# Notebook: an antibody Fv against a DUF4180 domain-containing protein

The target was a DUF4180 domain-containing protein from Alphaproteobacteria.

Target sequence: MTHLETLHDTPVLVFEAEGPKLDEHSVNDVLSEAWSADATWLAIPLERLAPGFLDLKTRMAGEVIQKFTNYRVGVAFVGDVTPWTGASTSLRDFVRESNRGRAVWFVLDRAEFEARLADTCASAT

Starting antibody, heavy and light variable domains, each chain numbered sequentially from its first residue: VH: QVQLQQSGPEDVKPGASVKISCKASGYSVSSDFDEWNWVKQSPGKGLEWLAHILIRIPKEYNPSLKSRATLTVDKSSSTVYLELRSLTSEDSSVYYCARKNLEDSTQAMEYWGQGTTVTVSS VL: DIVMTQTPSSLPVSLGDQASISCRSSQSLTDIYGNVYLEWYLQKPGQSPKLLIYKASNRFSGVPDRFSGSGSGTDFTLKISRVEAEDLGIYYCFQGLQLPYTFGAGTKLELK

The predicted pose of the binder on its target:
Amino acid sequence: MTHLETLHDTPVLVFEAEGPKLDEHSVNDVLSEAWSADATWLAIPLERLAPGFLDLKTRMAGEVIQKFTNYRVGVAFVGDVTPWTGASTSLRDFVRESNRGRAVWFVLDRAEFEARLADTCASAT
Amino acid sequence: QVQLQQSGPEDVKPGASVKISCKASGYSVSSDFDEWNWVKQSPGKGLEWLAHILIRIPKEYNPSLKSRATLTVDKSSSTVYLELRSLTSEDSSVYYCARKNLEDSTQAMEYWGQGTTVTVSS
Amino acid sequence: DIVMTQTPSSLPVSLGDQASISCRSSQSLTDIYGNVYLEWYLQKPGQSPKLLIYKASNRFSGVPDRFSGSGSGTDFTLKISRVEAEDLGIYYCFQGLQLPYTFGAGTKLELK
Repeated sequence: MTHLETLHDTPVLVFEAEGPKLDEHSVNDVLSEAWSADATWLAIPLERLAPGFLDLKTRMAGEVIQKFTNYRVGVAFVGDVTPWTGASTSLRDFVRESNRGRAVWFVLDRAEFEARLADTCASAT
Repeated sequence: QVQLQQSGPEDVKPGASVKISCKASGYSVSSDFDEWNWVKQSPGKGLEWLAHILIRIPKEYNPSLKSRATLTVDKSSSTVYLELRSLTSEDSSVYYCARKNLEDSTQAMEYWGQGTTVTVSS
Repeated sequence: DIVMTQTPSSLPVSLGDQASISCRSSQSLTDIYGNVYLEWYLQKPGQSPKLLIYKASNRFSGVPDRFSGSGSGTDFTLKISRVEAEDLGIYYCFQGLQLPYTFGAGTKLELK
């Protein structure tokens, strides 16, 4: 299930924990859903990520993110990634560099996502 | 077979406008997953990316043409248009449309129209 | 704007030669996720450009295996192992990373 929310004048498609997993094969369905809802951002809980998504050797995250980036849809992955970043220096660097940008975020919770979104919107004005 | 068919040659005067069409056959252009690009080739010069359109995101134009160009899509006829206004002799070129599709892993301009020659002469 | 520098501008060859074309970008075309935004296009005389290579090294459908692309970051190469008459034309590299998207100036592959 998903629902549309407006956060800081930004339409966000919010994903619930239950539902189809996100991978390189399902990303087009996610984009289609975002466009049908007129959303420009996605908030996706970690529970919706396919097995291996946070394993950089699979290339799954890179390919999914490329599609979101190419088609100008922002994405926030919501949840505690420390179980994965604690075990992988490469993933920790990946998450850190993503979070320095404006379009792909790994955030602990909804409050962190909203704060980042507010800062991004304030800078655009 | 997928084909992109562009409108025919245009001979126009400086200051005029031109509207170039690019019609898809063999599939529908109404898909939100299609990205349409326009590329210019001036005589004796290479290729220059001009603009792209996807239905669901803001249109993007090369800064050199942003104020003089408008892209539109007619879903019912599977046709994409590039309108260029306030033409000068520097706009005399061949204009190509090219299609990129979100559903393909390629994410590159796989299909190209045959080109439309625009000649701006006084 | 990302500047794409192709060398050489003209490459005279005999049929059967190996050919090598260089493309250098003013900024990395490989992002932090490992995605590469470099493409190669061929424009034969009197024809529209055609896609040859995407993501720096992947041949597009129908492109003969004598074409190979390589490189990452800012330095890219297109090689043709045995040039055939149908390979003659102008080769362009293209970056799709940063707006405005840009092409290299082209390399004309021509007979000696």

Every structure and every binding outcome below was computed by a model, and none was measured in an experiment.

## Heavy CDR-H3, with light CDR-L1

The first design carried the heavy-chain replacement Q107T. In the template, heavy Gln107 sat in CDR-H3, packed against target Lys67 and hydrogen-bonded to target Asn70. Seemingly, the Q107T variant's predicted affinity for the target was lower than the template's, so Gln107 stayed. The model gave no dependable position for Thr107, so its contacts could not be read. Threonine is still polar but shorter, and it may not have reached both target residues.

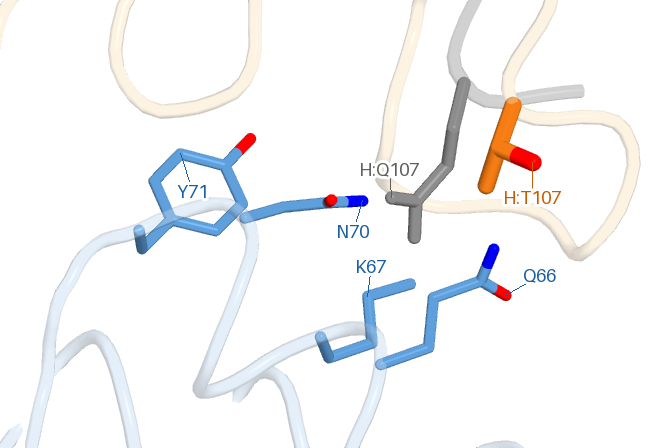
Close-up of heavy Q107T with target Gln66, Lys67, Asn70 and Tyr71; the old side chain is gray, the new one orange and the target's residues blue. Dashes in these pictures mark polar contacts in a single prediction; a bond that most other predictions lack is treated as absent in the text.

The next design paired heavy E103D with light N35K. Heavy Glu103, in CDR-H3, only grazed target Asn28. Light Asn35, in CDR-L1, did more: its side chain hydrogen-bonded to target Arg59 and to the backbone of target Gly62, and it packed on target Gln66. Once both replacements were made, the predicted interaction with the target was severely undermined, and the template was kept. Neither new residue was placed reliably. Lysine lacks asparagine's amide and brings a positive charge close to Arg59, a likely problem, though the pair was never separated.

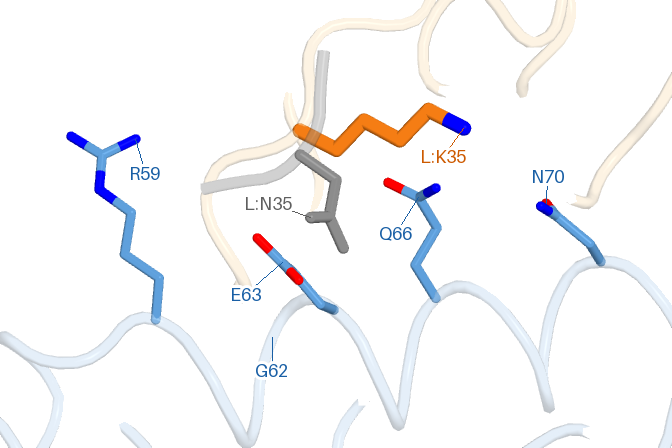
Close-up of light N35K with target Arg59, Gly62, Glu63, Gln66 and Asn70.

## Heavy CDR-H2 and light CDR-L1

Heavy R56L came next. Arg56 sat in CDR-H2, where its side chain hydrogen-bonded to the backbone of target Trp35 and packed against the same residue. In silico, the R56L variant's affinity declined sharply relative to the template, which went forward unchanged. Leu56 had no trustworthy modelled position. Leucine could still offer a nonpolar surface to the tryptophan, but its side chain cannot hydrogen-bond, which probably counted against it.

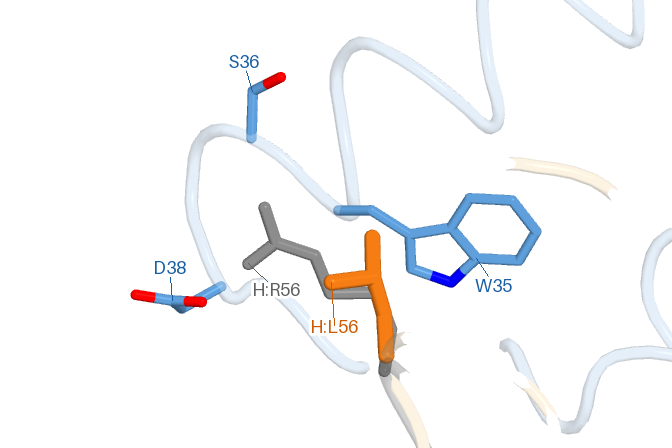
Close-up of heavy R56L with target Trp35, Ser36 and Asp38.

Two light-chain replacements in CDR-L1, Y33R and N35Y, were then made together. Light Tyr33 packed on target Ile65, Phe94, Ser98 and Val104, hydrogen-bonded to Ser98 through its side chain, and hydrogen-bonded to Arg59 through its own backbone. Asn35 held the contacts with Arg59, Gly62 and Gln66 described above. Seemingly, the double variant's predicted affinity was far lower than the template's, and both old residues stayed. The model could not place either new side chain with confidence. Arginine would set a charge against the nonpolar Ile65 and Phe94, and tyrosine has no amide to replace asparagine's; either could have contributed.

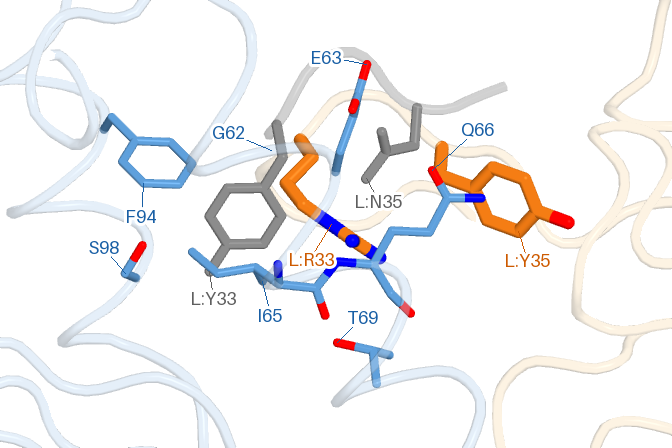
Close-up of light Y33R and N35Y with target Gly62, Glu63, Ile65, Gln66, Thr69, Phe94 and Ser98.

The same loop was changed again, with light Y33W and Y37K. Tyr33 still had the contacts just listed, while Tyr37 packed on target Gln66. Once Y33W and Y37K were made, the interaction with the target was predicted to be undermined, plainly but less drastically than in the previous design. The template did not change. Again, no contacts could be read for the new residues. Tryptophan is aromatic like tyrosine but larger, so it may have been too bulky for the space; the share owed to Lys37 is unknown.

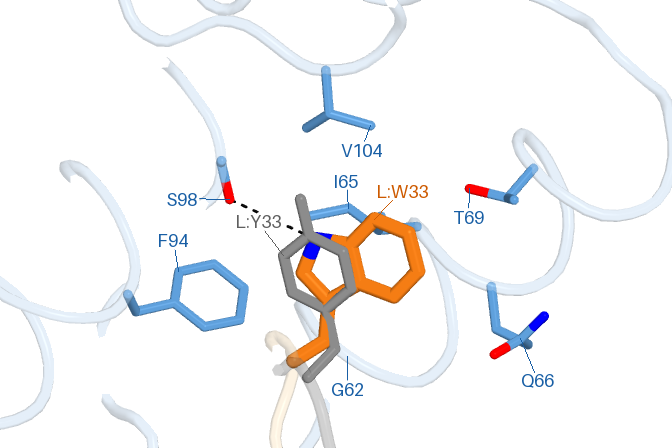
Close-up of light Y33W with target Gly62, Ile65, Gln66, Thr69, Phe94, Ser98 and Val104.

## Heavy CDR-H2 around target Trp35, Tyr71 and Arg72

Heavy I57G removed a whole side chain from CDR-H2. Ile57 had packed on target Tyr71 and Arg72. In silico, the I57G variant's affinity improved over the template, and Gly57 was carried forward. The glycine itself made only slight contact with target Trp35. Around it, heavy Leu54 and Pro58 now packed on Trp35, and heavy Glu35 gained a hydrogen bond to Tyr71. In exchange, Arg56 lost its packing on Trp35, and heavy Leu102 lost its packing on Lys67 and its backbone hydrogen bond to Tyr71. Removing the bulk may have let neighboring residues settle closer to the tryptophan.

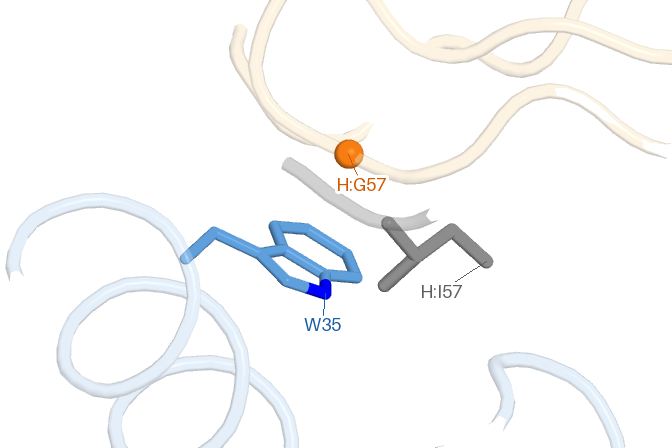
Close-up of heavy I57G with target Trp35, the old binder laid onto the new pose.

The following design replaced that glycine: heavy G57P. In the new template, Gly57 did little beyond brushing target Trp35. Seemingly, the G57P variant's predicted affinity was lower than the template's, and Gly57 was retained. Yet Pro57 formed a backbone hydrogen bond to Trp35, and heavy Arg56 packed on that residue again. These contacts do not explain the decline; proline's rigidity is one possible cause.

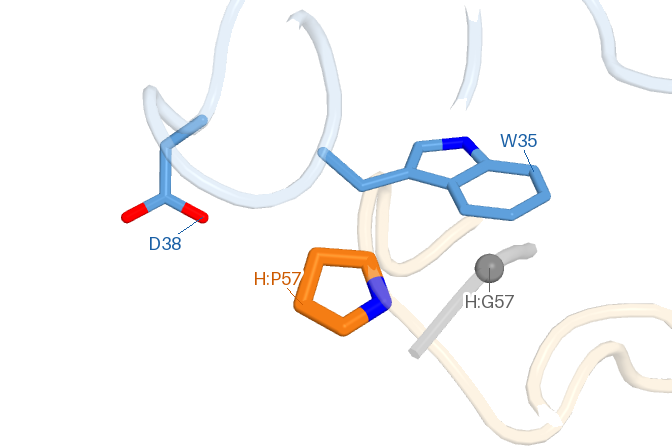
Close-up of heavy G57P with target Trp35 and Asp38.

Heavy E60D kept the charge and shortened the side chain. Glu60, also in CDR-H2, packed on target Arg72 and formed a salt bridge with it. Once E60D was made, the predicted interaction with the target was weakened, and Glu60 stayed in the template. Asp60 kept the salt bridge but not the packing, and the whole pose shifted. Heavy Asp32 now packed on Trp35, while heavy Phe33 moved its packing from Ser32 to Leu31 and made a backbone hydrogen bond to Tyr71. The Glu35 hydrogen bond to Tyr71 and the Leu54 packing on Trp35 were lost. The shorter aspartate probably covered Arg72 less well.

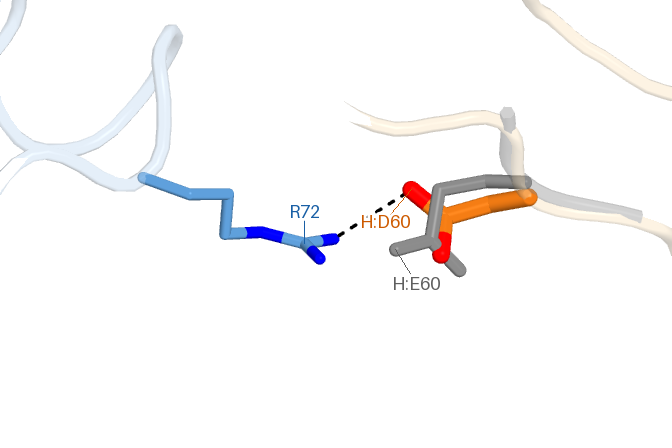
Close-up of heavy E60D with target Arg72, the old binder laid onto the new pose.

Heavy R56P and light N35T were tried together. By this stage Arg56 made only marginal contact with target Trp35 and Ser36, and light Asn35 only marginal contact with Arg59, Gly62 and Glu63. In silico, the double variant's affinity declined greatly relative to the template, which was left as it was. Neither Pro56 nor Thr35 had a modelled position worth interpreting. The weak starting contacts do not account for so large a loss. Proline does remove arginine's charge and threonine removes asparagine's amide, but the two effects cannot be separated.

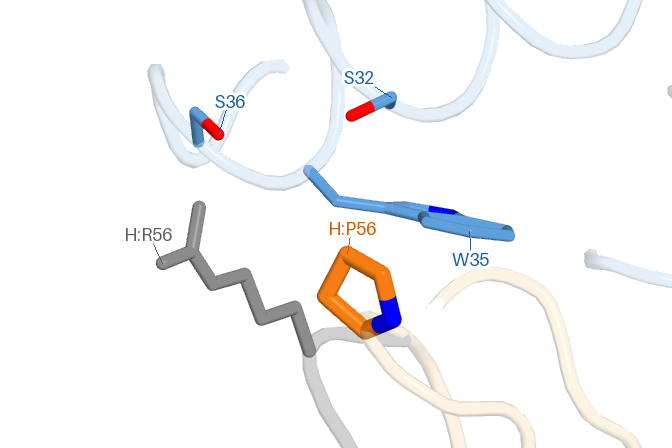
Close-up of heavy R56P with target Ser32, Trp35 and Ser36, the variant laid onto the earlier design's pose.

The next pair was heavy E60I and light I32P. Glu60 still packed on and salt-bridged with target Arg72, while light Ile32, in CDR-L1, just grazed target Phe94. Seemingly, the double variant's affinity for the target was higher than the template's by prediction, and both replacements were carried forward. Ile60 gave up the salt bridge but kept its packing on Arg72, and Pro32 now packed on Phe94. Elsewhere, the side chain of heavy His52 hydrogen-bonded to the backbone of Asn70, and light Gly96 made a backbone hydrogen bond to Gln66. Nonpolar contact at both sites may have helped, but credit cannot be divided between them.

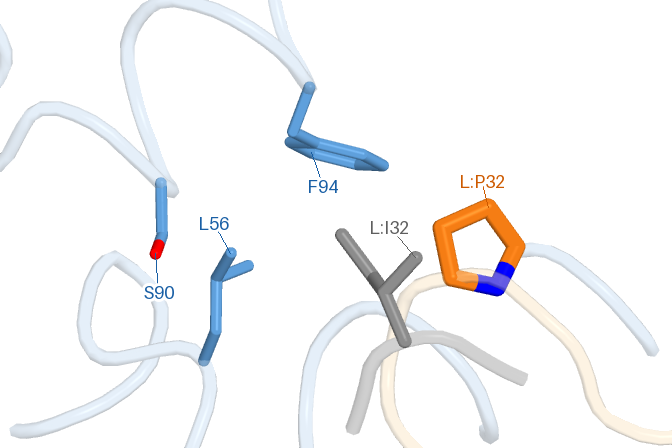
Close-up of light I32P with target Leu56, Ser90 and Phe94.

## Light CDR-L3 and heavy CDR-H2 near target Asn70

Light L99V trimmed a CDR-L3 side chain that packed on target Asn70 and Arg72. Once L99V was made, the interaction with the target was undermined in the model, and Leu99 remained. Val99 had only faint contact with Arg72. The His52 hydrogen bond to Asn70 disappeared, as did the backbone hydrogen bonds from light Gly34 to Arg59 and from light Gly96 to Gln66. Valine is the smaller residue and probably left this patch less well covered.

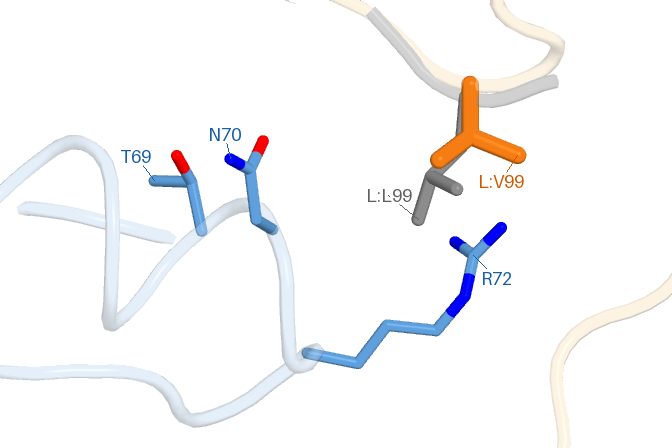
Close-up of light L99V with target Thr69, Asn70 and Arg72.

Heavy L54Y enlarged a CDR-H2 residue that packed on target Trp35 and Tyr71. In silico, the L54Y variant's affinity declined steeply relative to the template, and Leu54 stayed in place. The model could not position Tyr54 convincingly. Although tyrosine is aromatic, it is larger than leucine and adds a polar hydroxyl, either of which may have been unwelcome between two aromatic target residues.

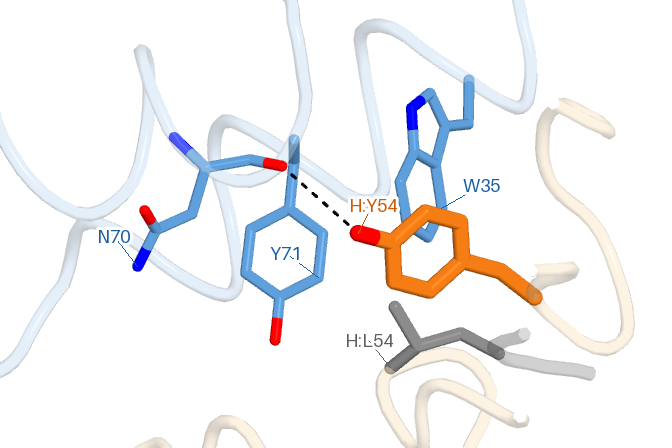
Close-up of heavy L54Y with target Trp35, Asn70 and Tyr71.

Heavy H52S changed another CDR-H2 residue. His52 packed on target Tyr71, and its side chain hydrogen-bonded to the backbone of Asn70. Seemingly, the H52S variant's predicted affinity was much lower than the template's, so His52 was kept. No reliable contacts emerged for Ser52. Serine can hydrogen-bond, but it is small and has no ring to lay against the tyrosine, which probably cost it.

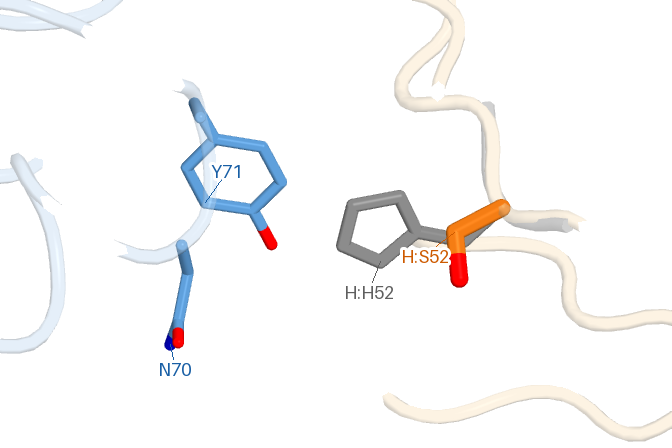
Close-up of heavy H52S with target Asn70 and Tyr71, the variant laid onto the earlier design's pose.

## Light CDR-L1 and CDR-L3, and heavy CDR-H1

Light Y33A and L97F were made together. Tyr33 now packed on target Leu56, Arg59, Ala61, Gly62 and Phe94, while Leu97, in CDR-L3, made a backbone hydrogen bond to Gln66. Once both replacements were made, the predicted interaction with the target was strengthened, and the pair joined the template. Ala33 kept only the packing on Leu56 and Arg59. Phe97 kept the backbone hydrogen bond and added packing on Gln66. The larger Phe97 side chain may have offset the contacts lost at position 33, though neither replacement was tested alone.

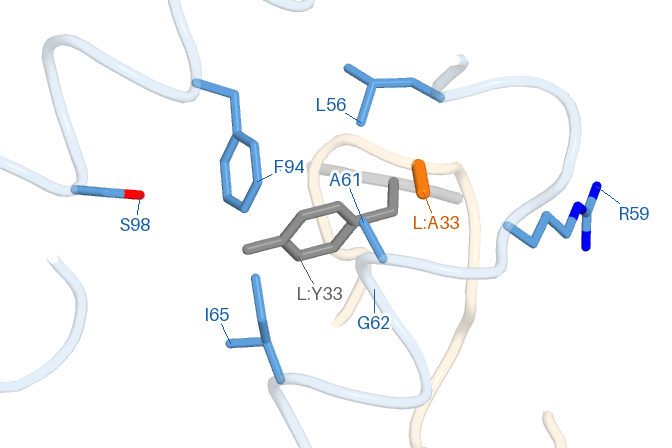
Close-up of light Y33A with target Leu56, Arg59, Ala61, Gly62, Ile65, Phe94 and Ser98.

Heavy E35V was a single replacement in CDR-H1. Glu35 packed on target Tyr71 and hydrogen-bonded to it. In silico, the E35V variant's affinity improved over the template, and Val35 was carried forward. It kept the packing on Tyr71 without the hydrogen bond. Heavy Ile60 also came to pack on Tyr71, while the His52 hydrogen bond to Asn70 was lost. An uncharged, nonpolar side chain probably suits the face of this tyrosine better than a glutamate.

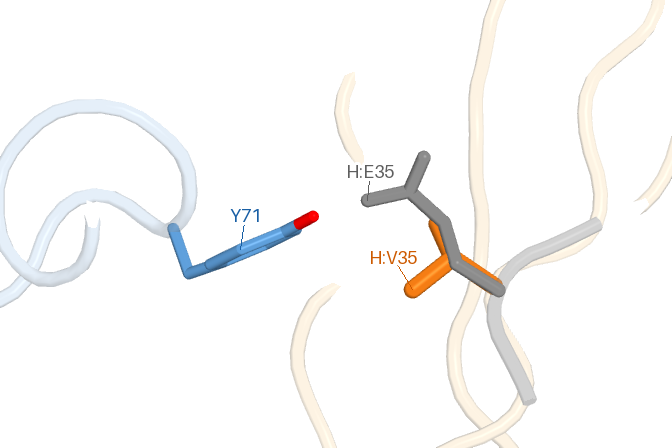
Close-up of heavy E35V with target Tyr71.

Light A33F and G96T were then combined. Ala33 packed on target Leu56 and Arg59, and Gly96, in CDR-L3, lay at the edge of Gln66 and Asn70. Seemingly, the double variant's affinity for the target was about the same as the template's by prediction, so the template was not replaced. Phe33 packed on Leu56, Arg59, Ala61, Gly62, Leu91 and Phe94, and Thr96 made a backbone hydrogen bond to Gln66. Against that, Phe97 lost its packing on Gln66 and Leu99 its packing on Arg72, so gains and losses may have balanced.

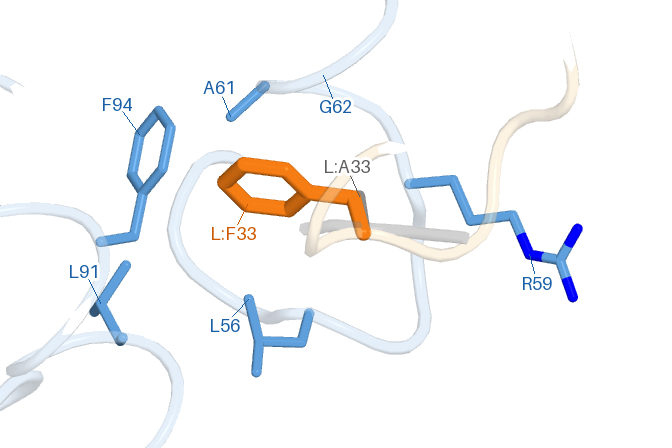
Close-up of light A33F with target Leu56, Arg59, Ala61, Gly62, Leu91 and Phe94.

## The overall best design

The overall best was the template holding heavy E35V, I57G and E60I with light I32P, Y33A and L97F. Its predicted affinity was far higher than that of the starting antibody.

Final sequence, heavy and light variable domains: VH: QVQLQQSGPEDVKPGASVKISCKASGYSVSSDFDVWNWVKQSPGKGLEWLAHILIRGPKIYNPSLKSRATLTVDKSSSTVYLELRSLTSEDSSVYYCARKNLEDSTQAMEYWGQGTTVTVSS VL: DIVMTQTPSSLPVSLGDQASISCRSSQSLTDPAGNVYLEWYLQKPGQSPKLLIYKASNRFSGVPDRFSGSGSGTDFTLKISRVEAEDLGIYYCFQGFQLPYTFGAGTKLELK

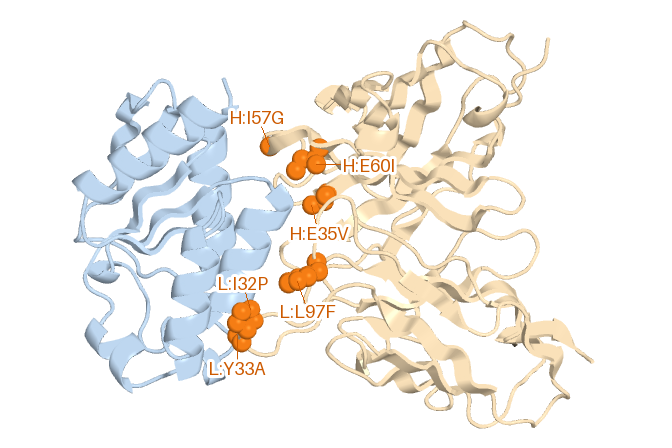
The whole final complex, target pale blue and binder pale orange, with the side chains that differ from the start as orange spheres.

## What this target wants from a binder

The predictions favor a heavy chain that presents compact, mostly nonpolar residues to target Trp35, Tyr71 and Arg72. Leucine at heavy 54 and valine at heavy 35 fit that description, and tyrosine at 54 should be avoided. Heavy 52 favors histidine over serine; its packing on Tyr71 persisted in the best design even without the hydrogen bond to Asn70. Heavy 57 favors glycine over both isoleucine and proline. At heavy 60, aspartate did worse than glutamate, and isoleucine was accepted in an improved pair, so covering Arg72 may matter more than a salt bridge. Heavy Arg56 and Gln107 are best left alone, although the contacts explain Arg56 only in part.

On the light chain, the predictions favor leucine over valine at 99, against Asn70 and Arg72. Asparagine at 35, near Arg59, is the cautious choice: lysine, tyrosine and threonine all appeared in much weaker designs, but always with a second replacement. Position 33 tolerated alanine and phenylalanine, while arginine and tryptophan appeared only in weaker pairs. Proline at 32, against Phe94, and phenylalanine at 97, against Gln66, each came with an improved pair, so their separate value remains unproven.